Nanobody designs against a bacterial ribulose-phosphate 3-epimerase

The surface this nanobody covers on bacterial ribulose-phosphate 3-epimerase is built mostly from strands and loops, with a small contribution from a helix. The strands supply isoleucine, methionine, leucine and tyrosine side chains alongside a lysine and a glutamine, while the loops add a mixture of acidic, neutral polar and nonpolar residues.

The target sequence is: MSQILPSIFGADLLHLQKEIDFLESRNTQILHVDLMDGNFVNNIAFGPNQIKAMKEASVMIFDVHMMLKEPEKHIDDVIDTGAEMISVHYESTPHVHSVIQKIKKAGRKAGVVINPGTPETVLTYLLDDIDYILIMTINPGQPGQSFITKSIDKIKATKQLIGSRPIQIEVDGGVNKEIAKECKEAGADLIVVGGALFSDNREASYSELKQAII

The starting nanobody sequence is: QVQLVESGGGLVQAGGSLRLSCAASGSIRKFYAMGWYRQAPGKQRELVAAIYRTGLIDYADSVKGRFTISRGNAKNTVYLQMNSLSVEDTAVYYCAALDRFTLFRLPRESDYDYWGQGTQVTVSS

The two are predicted to dock like this:
Amino acid sequence: MSQILPSIFGADLLHLQKEIDFLESRNTQILHVDLMDGNFVNNIAFGPNQIKAMKEASVMIFDVHMMLKEPEKHIDDVIDTGAEMISVHYESTPHVHSVIQKIKKAGRKAGVVINPGTPETVLTYLLDDIDYILIMTINPGQPGQSFITKSIDKIKATKQLIGSRPIQIEVDGGVNKEIAKECKEAGADLIVVGGALFSDNREASYSELKQAII
Amino acid sequence: QVQLVESGGGLVQAGGSLRLSCAASGSIRKFYAMGWYRQAPGKQRELVAAIYRTGLIDYADSVKGRFTISRGNAKNTVYLQMNSLSVEDTAVYYCAALDRFTLFRLPRESDYDYWGQGTQVTVSS
């Protein structure tokens, strides 16, 4: 059963409490929260102390997407936020296996992220250690991008690679209601949506997104 | 260690109503899910309703529109309002709570960490 994961970065950043309240009023289960350092990607948001503050103000499950160079230097702070799901980019460190083990030892769900140019086959020796795979469908950290259509093939290939393992597939980038349906049909379980959800008529937009993936 | 205690069961005529309560010995705010299961004589225990930390609710098809699950966080209590009862609703009703997040799927009976002793509901024709 697939789910829509709202990305808080797409919300009104001046009114985060209001945005959290809205999402909770719509029975959102999982909030996607970006952590960007301005080094791995060209954008900066949300620091661990801010993530912890949002977590303490919310009943939602937090899915923290670490877009940090050398994530091993910051993983303890991210764990301390209370986030239940923590993902790191395969490309961000030569030590991704070690970081995943630390996430799992902390009792959190561990995810590995791959960028558009990274083949899913790099995950082969991580499959027994991870709980989910985040497939970027745009280049991370940059606004205003369209969904990369070849990502559909990668979702399908990742589903085959996983086999019968209890691993979920997450997708993030340029997703609207039509694309969300295509991603679900390709095998995506967790579908991150930012701008298409937080439009002027966000209640209707969110309802349409949920309906598209039933 | 959390204890769950059900109350509100009893004998009721078909078409009647009952409200079950499940009092927890500690805070229910942290549980990922709380729910009601039931077991009729000679049958497997089955889900009736579940309520999630985020407010999502899941009902068995057989009770949709007749039963309502709710919670009172201040009283650490979960409720099951049962309306339009029929003889097929006769069962022992169990409260259950789940402490841990399940990523891939809705929680199954085997995922639940805490169980109450059960309360008998008998619907007479």
């Amino acid at each position: 059963m697939s789910q829509i994961l709202p990305s808080i970065f797409g919300a009104d950043l001046l009114h985060l409490q209001k945005e959290i309240d809205f999402l909770e009023s719509r029975n959102t289960q999982i909030l996607h929260v970006d952590l960007m350092d301005g080094n791995f990607v060209n954008n900066i948001a949300f620091g661990p102390n801010q993530i912890k503050a949002m977590k303490e103000a919310s009943v939602m499950i937090f899915d923290v997407h670490m877009m940090l160079k050398e994530p091993e230097k910051h993983i303890d702070d991210v764990i301390d936020t209370g986030a239940e799901m923590i993902s790191v980019h395969y490309e961000s460190t030569p030590h991704v296996h070690s970081v995943i083990q630390k996430i799992k030892k902390a009792g959190r769900k561990a995810g590995v992220v791959i960028n558009p140019g990274t083949p899913e086959t790099v995950l082969t020796y991580l499959l027994d250690d991870i709980d989910y795979i985040l497939i970027m469908t745009i280049n991370p950290g940059q606004p205003g991008q369209s969904f990369i259509t070849k990502s559909i093939d990668k979702i399908k290939a990742t589903k085959q690679l996983i086999g019968s393992r209890p691993i979920q597939i997450e997708v993030d980038g340029g997703v609207n209601k039509e694309i969300a349906k295509e991603c679900k049909e390709a095998g995506a379980d967790l579908i991150v949506v930012g701008g298409a959800l937080f439009s002027d008529n966000r209640e209707a937009s969110y309802s349409e997104l949920k309906q598209a993936i039933i | 260690q959390v204890q769950l205690v059900e109350s509100g069961g009893g004998l009721v005529q078909a078409g009647g109503s009952l409200r079950l309560s499940c009092a927890a010995s500690g805070s229910i705010r942290k549980f990922y899910a709380m729910g009601w299961y039931r077991q009729a004589p000679g049958k497997q225990r089955e889900l009736v309703a579940a309520i999630y930390r985020t407010g999502l609710i899941d009902y068995a098809d057989s009770v949709k529109g007749r039963f309502t699950i709710s919670r009172g966080n201040a009283k650490n209590t979960v409720y099951l309002q049962m309306n339009s009862l029929s003889v097929e609703d006769t069962a022992v009703y169990y409260c259950a709570a789940l402490d841990r997040f399940t990523l891939f799927r809705l929680p199954r009976e085997s995922d639940y960490d805490y169980w109450g002793q059960g309360t008998q509901v008998t619907v007479s024709s």

Residues are numbered sequentially along each chain, not by an antibody scheme. All structures and binding outcomes here are computed, and none is measured.

In the starting model, the binder engages through CDR2 and CDR3. In CDR2, Arg53 forms a salt bridge with target Glu84, while Thr54 and Leu56 rest against target Gln29. In CDR3, Phe101 lies on the target's Ile61, Met85 and Lys109, Leu103 on its Met85, Asp131, Tyr132 and Gln168, and Phe104 on its Gln168. Each design is made from, and compared with, the best one so far, called the template. The starting nanobody is the first template.

F104R, in CDR3, is predicted to strengthen binding greatly. The phenylalanine lies against target Gln168, whereas the arginine finds no lasting partner. New contacts appear elsewhere, between binder Leu56 and target Asn27 and between binder Arg105 and target Met1 and Gln3. The benefit may therefore come from removing the ring and letting the binder settle differently, more than from anything arginine supplies. This design becomes the template.

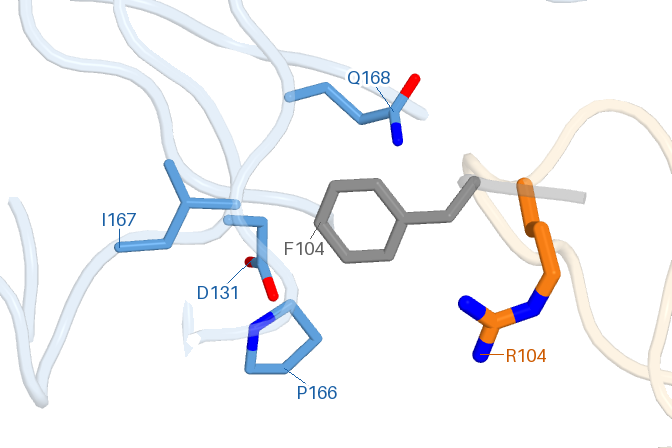
F104R is shown near target Asp131, Pro166, Ile167 and Gln168, with the old side chain in gray, the new one in orange and target residues in blue. Here and below, any dashes link polar atoms that lie close in one sampled model; the text counts only contacts that most of the models share.

With Y32K, in CDR1, predicted affinity falls steeply. The template's tyrosine rests on target Ile61 and Glu84 and hydrogen-bonds to the latter, while the lysine variant cannot be placed reliably on the target. Lysine might seem a natural partner for a glutamate, but its flexible chain probably cannot replace a flat ring that covers a nonpolar residue and positions a hydroxyl at the same time. The template keeps Tyr32.

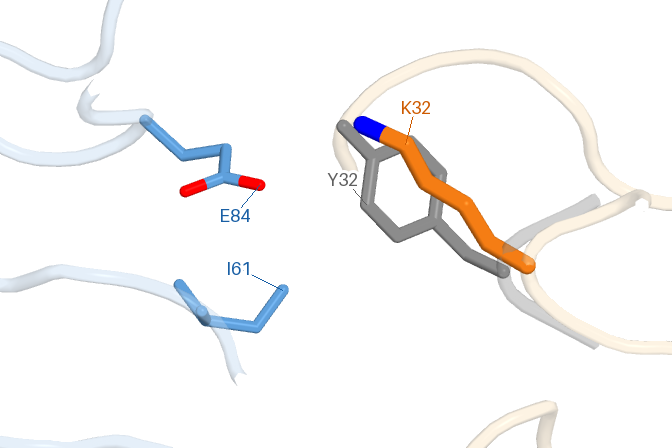
Y32K is laid onto the template's pose beside target Ile61 and Glu84.

Y52W/L103T, which alters both CDR2 and CDR3, ranks far lower than the template. Binder Tyr52 only grazes target Gln29, but binder Leu103 nestles among target Met85, Lys109, Asp131, Tyr132 and Gln168. The variant yields no dependable model of the complex. A shorter, more polar threonine would plausibly fill the leucine's site poorly, although the bulk of the tryptophan could also be responsible. Neither edit is kept.

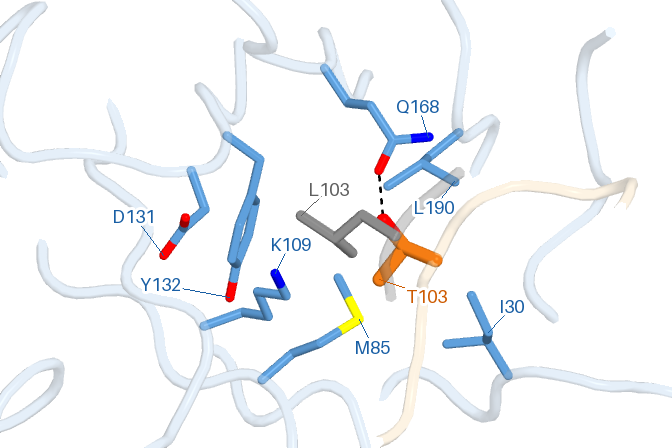
L103T is shown among target Ile30, Met85, Lys109, Asp131, Tyr132, Gln168 and Leu190.

L98A, near the base of CDR3, is expected to reduce affinity. Neither leucine nor alanine holds a contact with the target here, yet binder Arg53 and Thr54 both lose their packing against target Val59. This suggests an indirect role, in which the leucine supports the arrangement of the binding loops. Leu98 stays in the template.

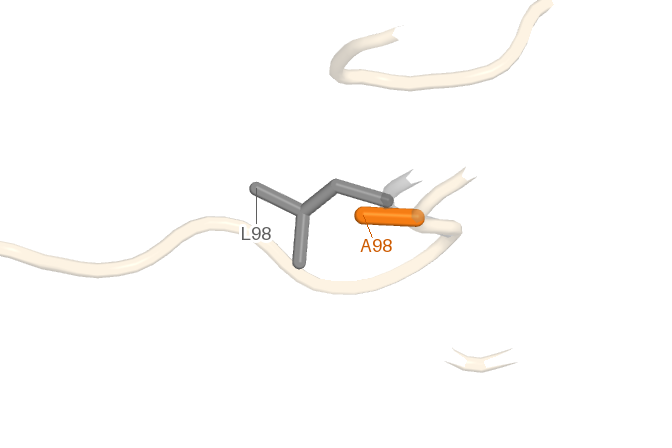
L98A is shown with no target residue near enough to be drawn.

T102W, in CDR3, is predicted to weaken binding severely. The threonine makes only glancing contact with target Lys109, and with tryptophan the binder's placement becomes uncertain. Because this position lies between the binder's closely packed Phe101 and Leu103, a large ring may disturb how those neighbors sit. The template is unchanged.

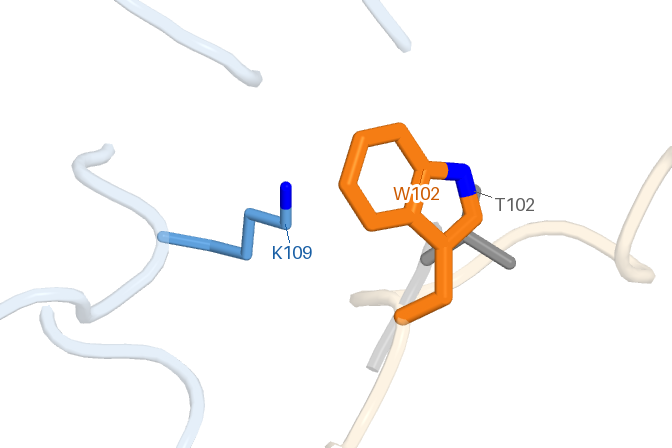
T102W is overlaid on the template's pose next to target Lys109.

For the adjacent pair F101W/T102I, predicted affinity falls a long way. In the template, Phe101 fits against target Ile61, Glu84, Met85 and Lys109, with binder Thr102 at the margin of the interface. No trustworthy bound arrangement emerges for the variant. A site that suits a phenyl ring may be too tight for the larger indole, but this design alone cannot separate the two edits. The pair is dropped.

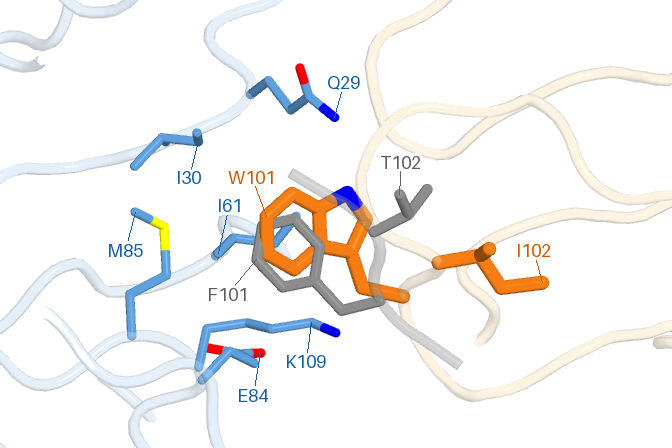
F101W/T102I is shown with target Gln29, Ile30, Ile61, Glu84, Met85 and Lys109.

R104G ranks higher than the template. The arginine has no stable contact to give up, and the glycine just brushes target Gln168. Binder Thr54 loses its contact with target Val59, and binder Arg105 comes away from target Met1 and Gln3, so the contacts do not explain the gain. One possibility is that glycine's backbone freedom eases the turn of CDR3 beside Leu103. The design with Gly104 is the new template.

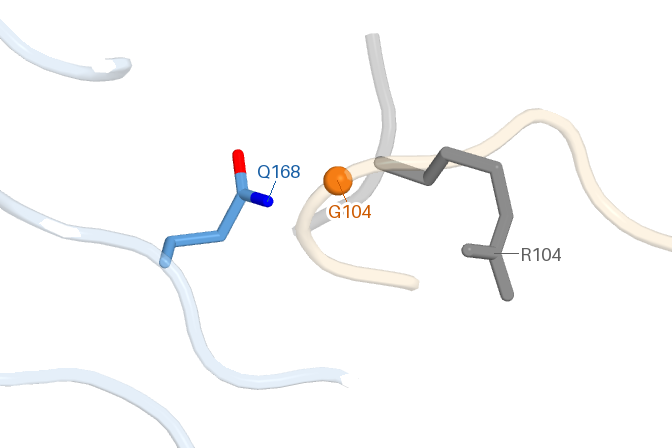
R104G is shown beside target Gln168.

In CDR2, T54R is expected to reduce affinity sharply. The threonine both packs against and hydrogen-bonds to target Gln29, whereas the arginine variant has no well-defined position on the target. Threonine offers a hydroxyl close to the backbone, and a long charged side chain probably loses that short-range bond while crowding the nearby surface. The template retains Thr54.

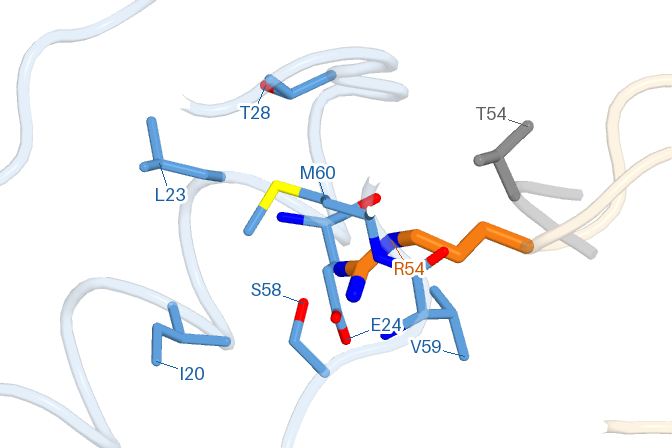
T54R is laid onto the template's pose among target Ile20, Leu23, Glu24, Thr28, Ser58, Val59 and Met60.

G104W is predicted to weaken binding by a wide margin. In place of glycine's light touch on target Gln168, the tryptophan lies against target Pro166. Binder Thr54 also regains target Val59, and binder Arg105 regains target Met1, so added contact is no guarantee of a better design. Together with the starting phenylalanine, this result suggests that a large aromatic residue here carries a cost, perhaps in loop shape, that its packing does not repay. The template keeps Gly104.

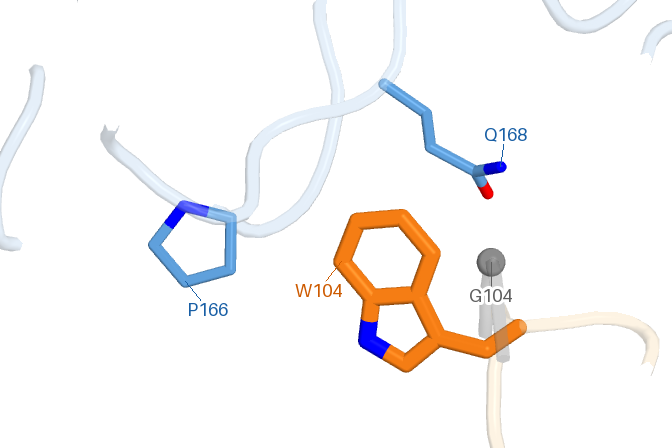
G104W is shown with target Pro166 and Gln168.

G104Q leaves predicted affinity essentially unchanged. The glutamine skims target Pro166 as well as the Gln168 that glycine reaches. Elsewhere, binder Tyr32 gains a hydrogen bond to target Gln29 and binder Arg105 meets target Met1 and Gln3, while binder Arg53 loses its packing on target Val59. A flexible, uncharged side chain seems to be tolerated here without adding anything overall, and the edit is not carried forward.

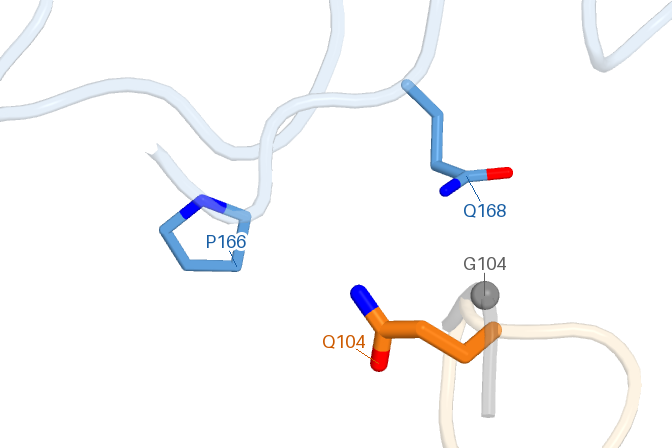
G104Q is shown with target Pro166 and Gln168.

The design carrying L103K ranks much lower. The leucine sits against target Met85, Lys109, Asp131, Tyr132 and Gln168, and the lysine variant gives no reliable complex. Although target Asp131 offers a possible charge partner, the site appears to favor a branched hydrocarbon against its methionine and tyrosine. A lysine would probably have to shed water and approach the like charge of target Lys109. Leu103 remains in the template.

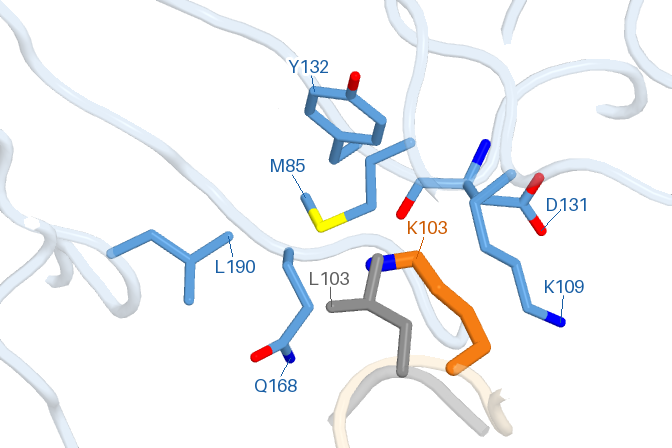
L103K is overlaid on the template's pose among target Met85, Lys109, Asp131, Tyr132, Gln168 and Leu190.

With T102R, predicted affinity falls. The threonine's faint contact with target Lys109 disappears, and the arginine establishes nothing persistent in its place. So small a change in contacts says little, though a positive charge near that lysine may be unfavorable. Size could also matter, as it may for tryptophan at this position. The edit is set aside.

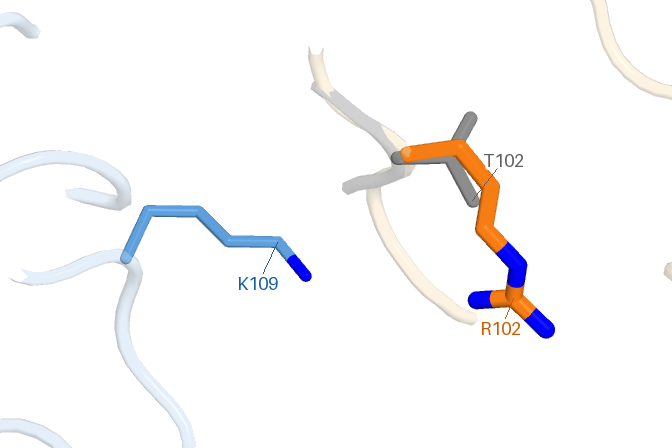
T102R is shown next to target Lys109.

Y52L/T102I is expected to enhance affinity. Binder Tyr52 has no consistent target contact in this template, and its replacement lightly touches target Gln29. At binder position 102, isoleucine gives up threonine's marginal contact with target Lys109. These shifts do not account for the improvement, and neither edit can take the credit alone. Isoleucine keeps threonine's branching near the backbone and leucine is smaller than tyrosine, so the pair may help the loops fit. Its tolerance of isoleucine also points to tryptophan as the likelier problem in F101W/T102I. Both edits enter the template.

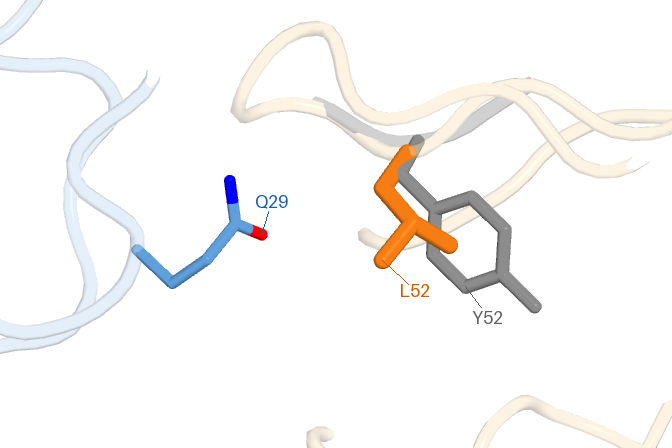
Y52L is shown beside target Gln29.

T54L/G104H is predicted to weaken binding greatly. The template's Thr54 hydrogen-bonds to and rests on target Gln29, while its Gly104 scarcely reaches target Gln168. The variant's binding mode is unresolved. Leucine lacks the threonine's hydroxyl, and histidine returns a ring to a position where larger rings fare poorly, so either edit or both could be at fault. Neither is adopted.

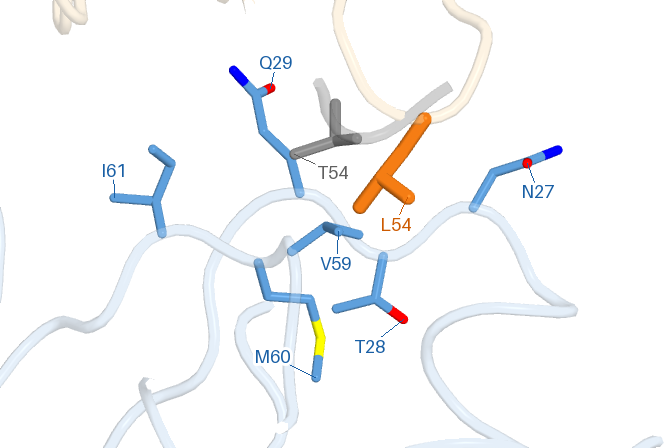
T54L is shown with target Asn27, Thr28, Gln29, Val59, Met60 and Ile61.

T54V/L103V ranks far below the template. Again the complex cannot be modelled with confidence. At binder position 54, valine nearly matches threonine's shape but has no side-chain group to hydrogen-bond with target Gln29. At binder position 103, it stays nonpolar but may fall short of target Met85 and Tyr132. The effects are not separated, yet the result suggests that at least one of these sites is sensitive to even a modest change. The template stays as it is.

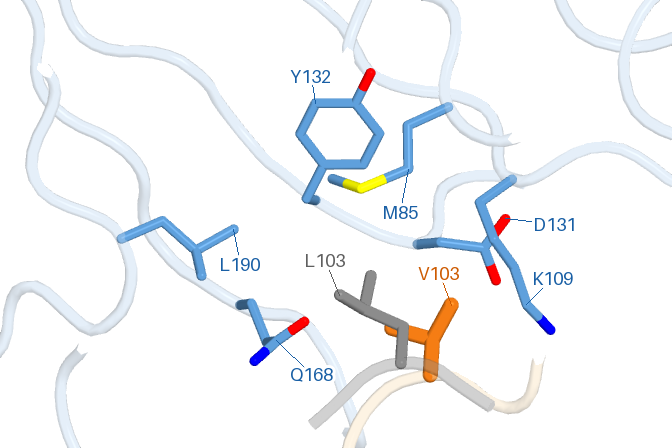
L103V is shown among target Met85, Lys109, Asp131, Tyr132, Gln168 and Leu190.

R53Y, in CDR2, is expected to reduce affinity. The arginine forms a salt bridge with target Glu84, hydrogen-bonds to the backbone of target Val59 and Met60, and lies against that valine. Tyrosine keeps the packing and hydrogen-bonds to the glutamate, and binder Thr54 gains a contact with target Ile61, but the salt bridge and backbone bonds are gone. Those losses apparently outweigh any relief from removing a positive charge near target Lys55. The template keeps Arg53.

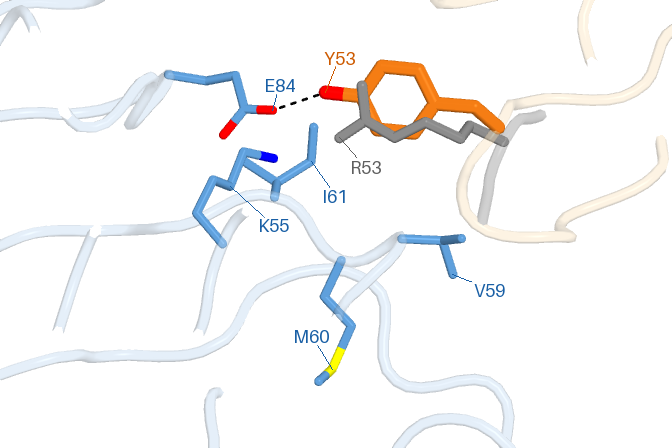
R53Y is shown with target Lys55, Val59, Met60, Ile61 and Glu84.

The best design overall carries Y52L/T102I/F104G relative to the starting nanobody. It ranks far higher than the start, and its interface is predicted with confidence.

Its sequence is: QVQLVESGGGLVQAGGSLRLSCAASGSIRKFYAMGWYRQAPGKQRELVAAILRTGLIDYADSVKGRFTISRGNAKNTVYLQMNSLSVEDTAVYYCAALDRFILGRLPRESDYDYWGQGTQVTVSS

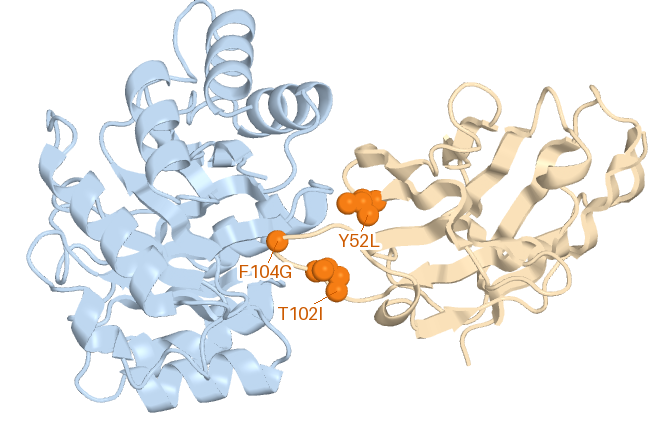
The whole complex is shown with the target in pale blue, the binder in pale orange and the side chains that differ from the start as orange spheres.

Against this target, the predictions favor an interface carried by binder Tyr32, Arg53, Thr54, Phe101 and Leu103. In CDR3, they favor a phenyl ring at 101 over target Ile61, Glu84, Met85 and Lys109, and a leucine at 103 reaching target Met85 and Tyr132. In CDR1, tyrosine at 32 covers target Ile61. In CDR2, arginine at 53 links target Glu84 with the backbone of Val59 and Met60, and a small hydroxyl-bearing residue at 54 engages target Gln29. Binder Leu56 also rests on that glutamine, though no design tests it, and the preference at 101 rests on a paired edit.

The predicted gains come from binder positions at the edge of this core: glycine or glutamine at 104, and leucine at 52 together with isoleucine at 102. The predictions argue against large aromatics at 104, tryptophan or arginine at 102, lysine at 32 or 103, arginine at 54, and trimming Leu98 to alanine. They favor keeping the central contacts intact and their neighbors free of bulky rings, even where a ring would touch more of the target.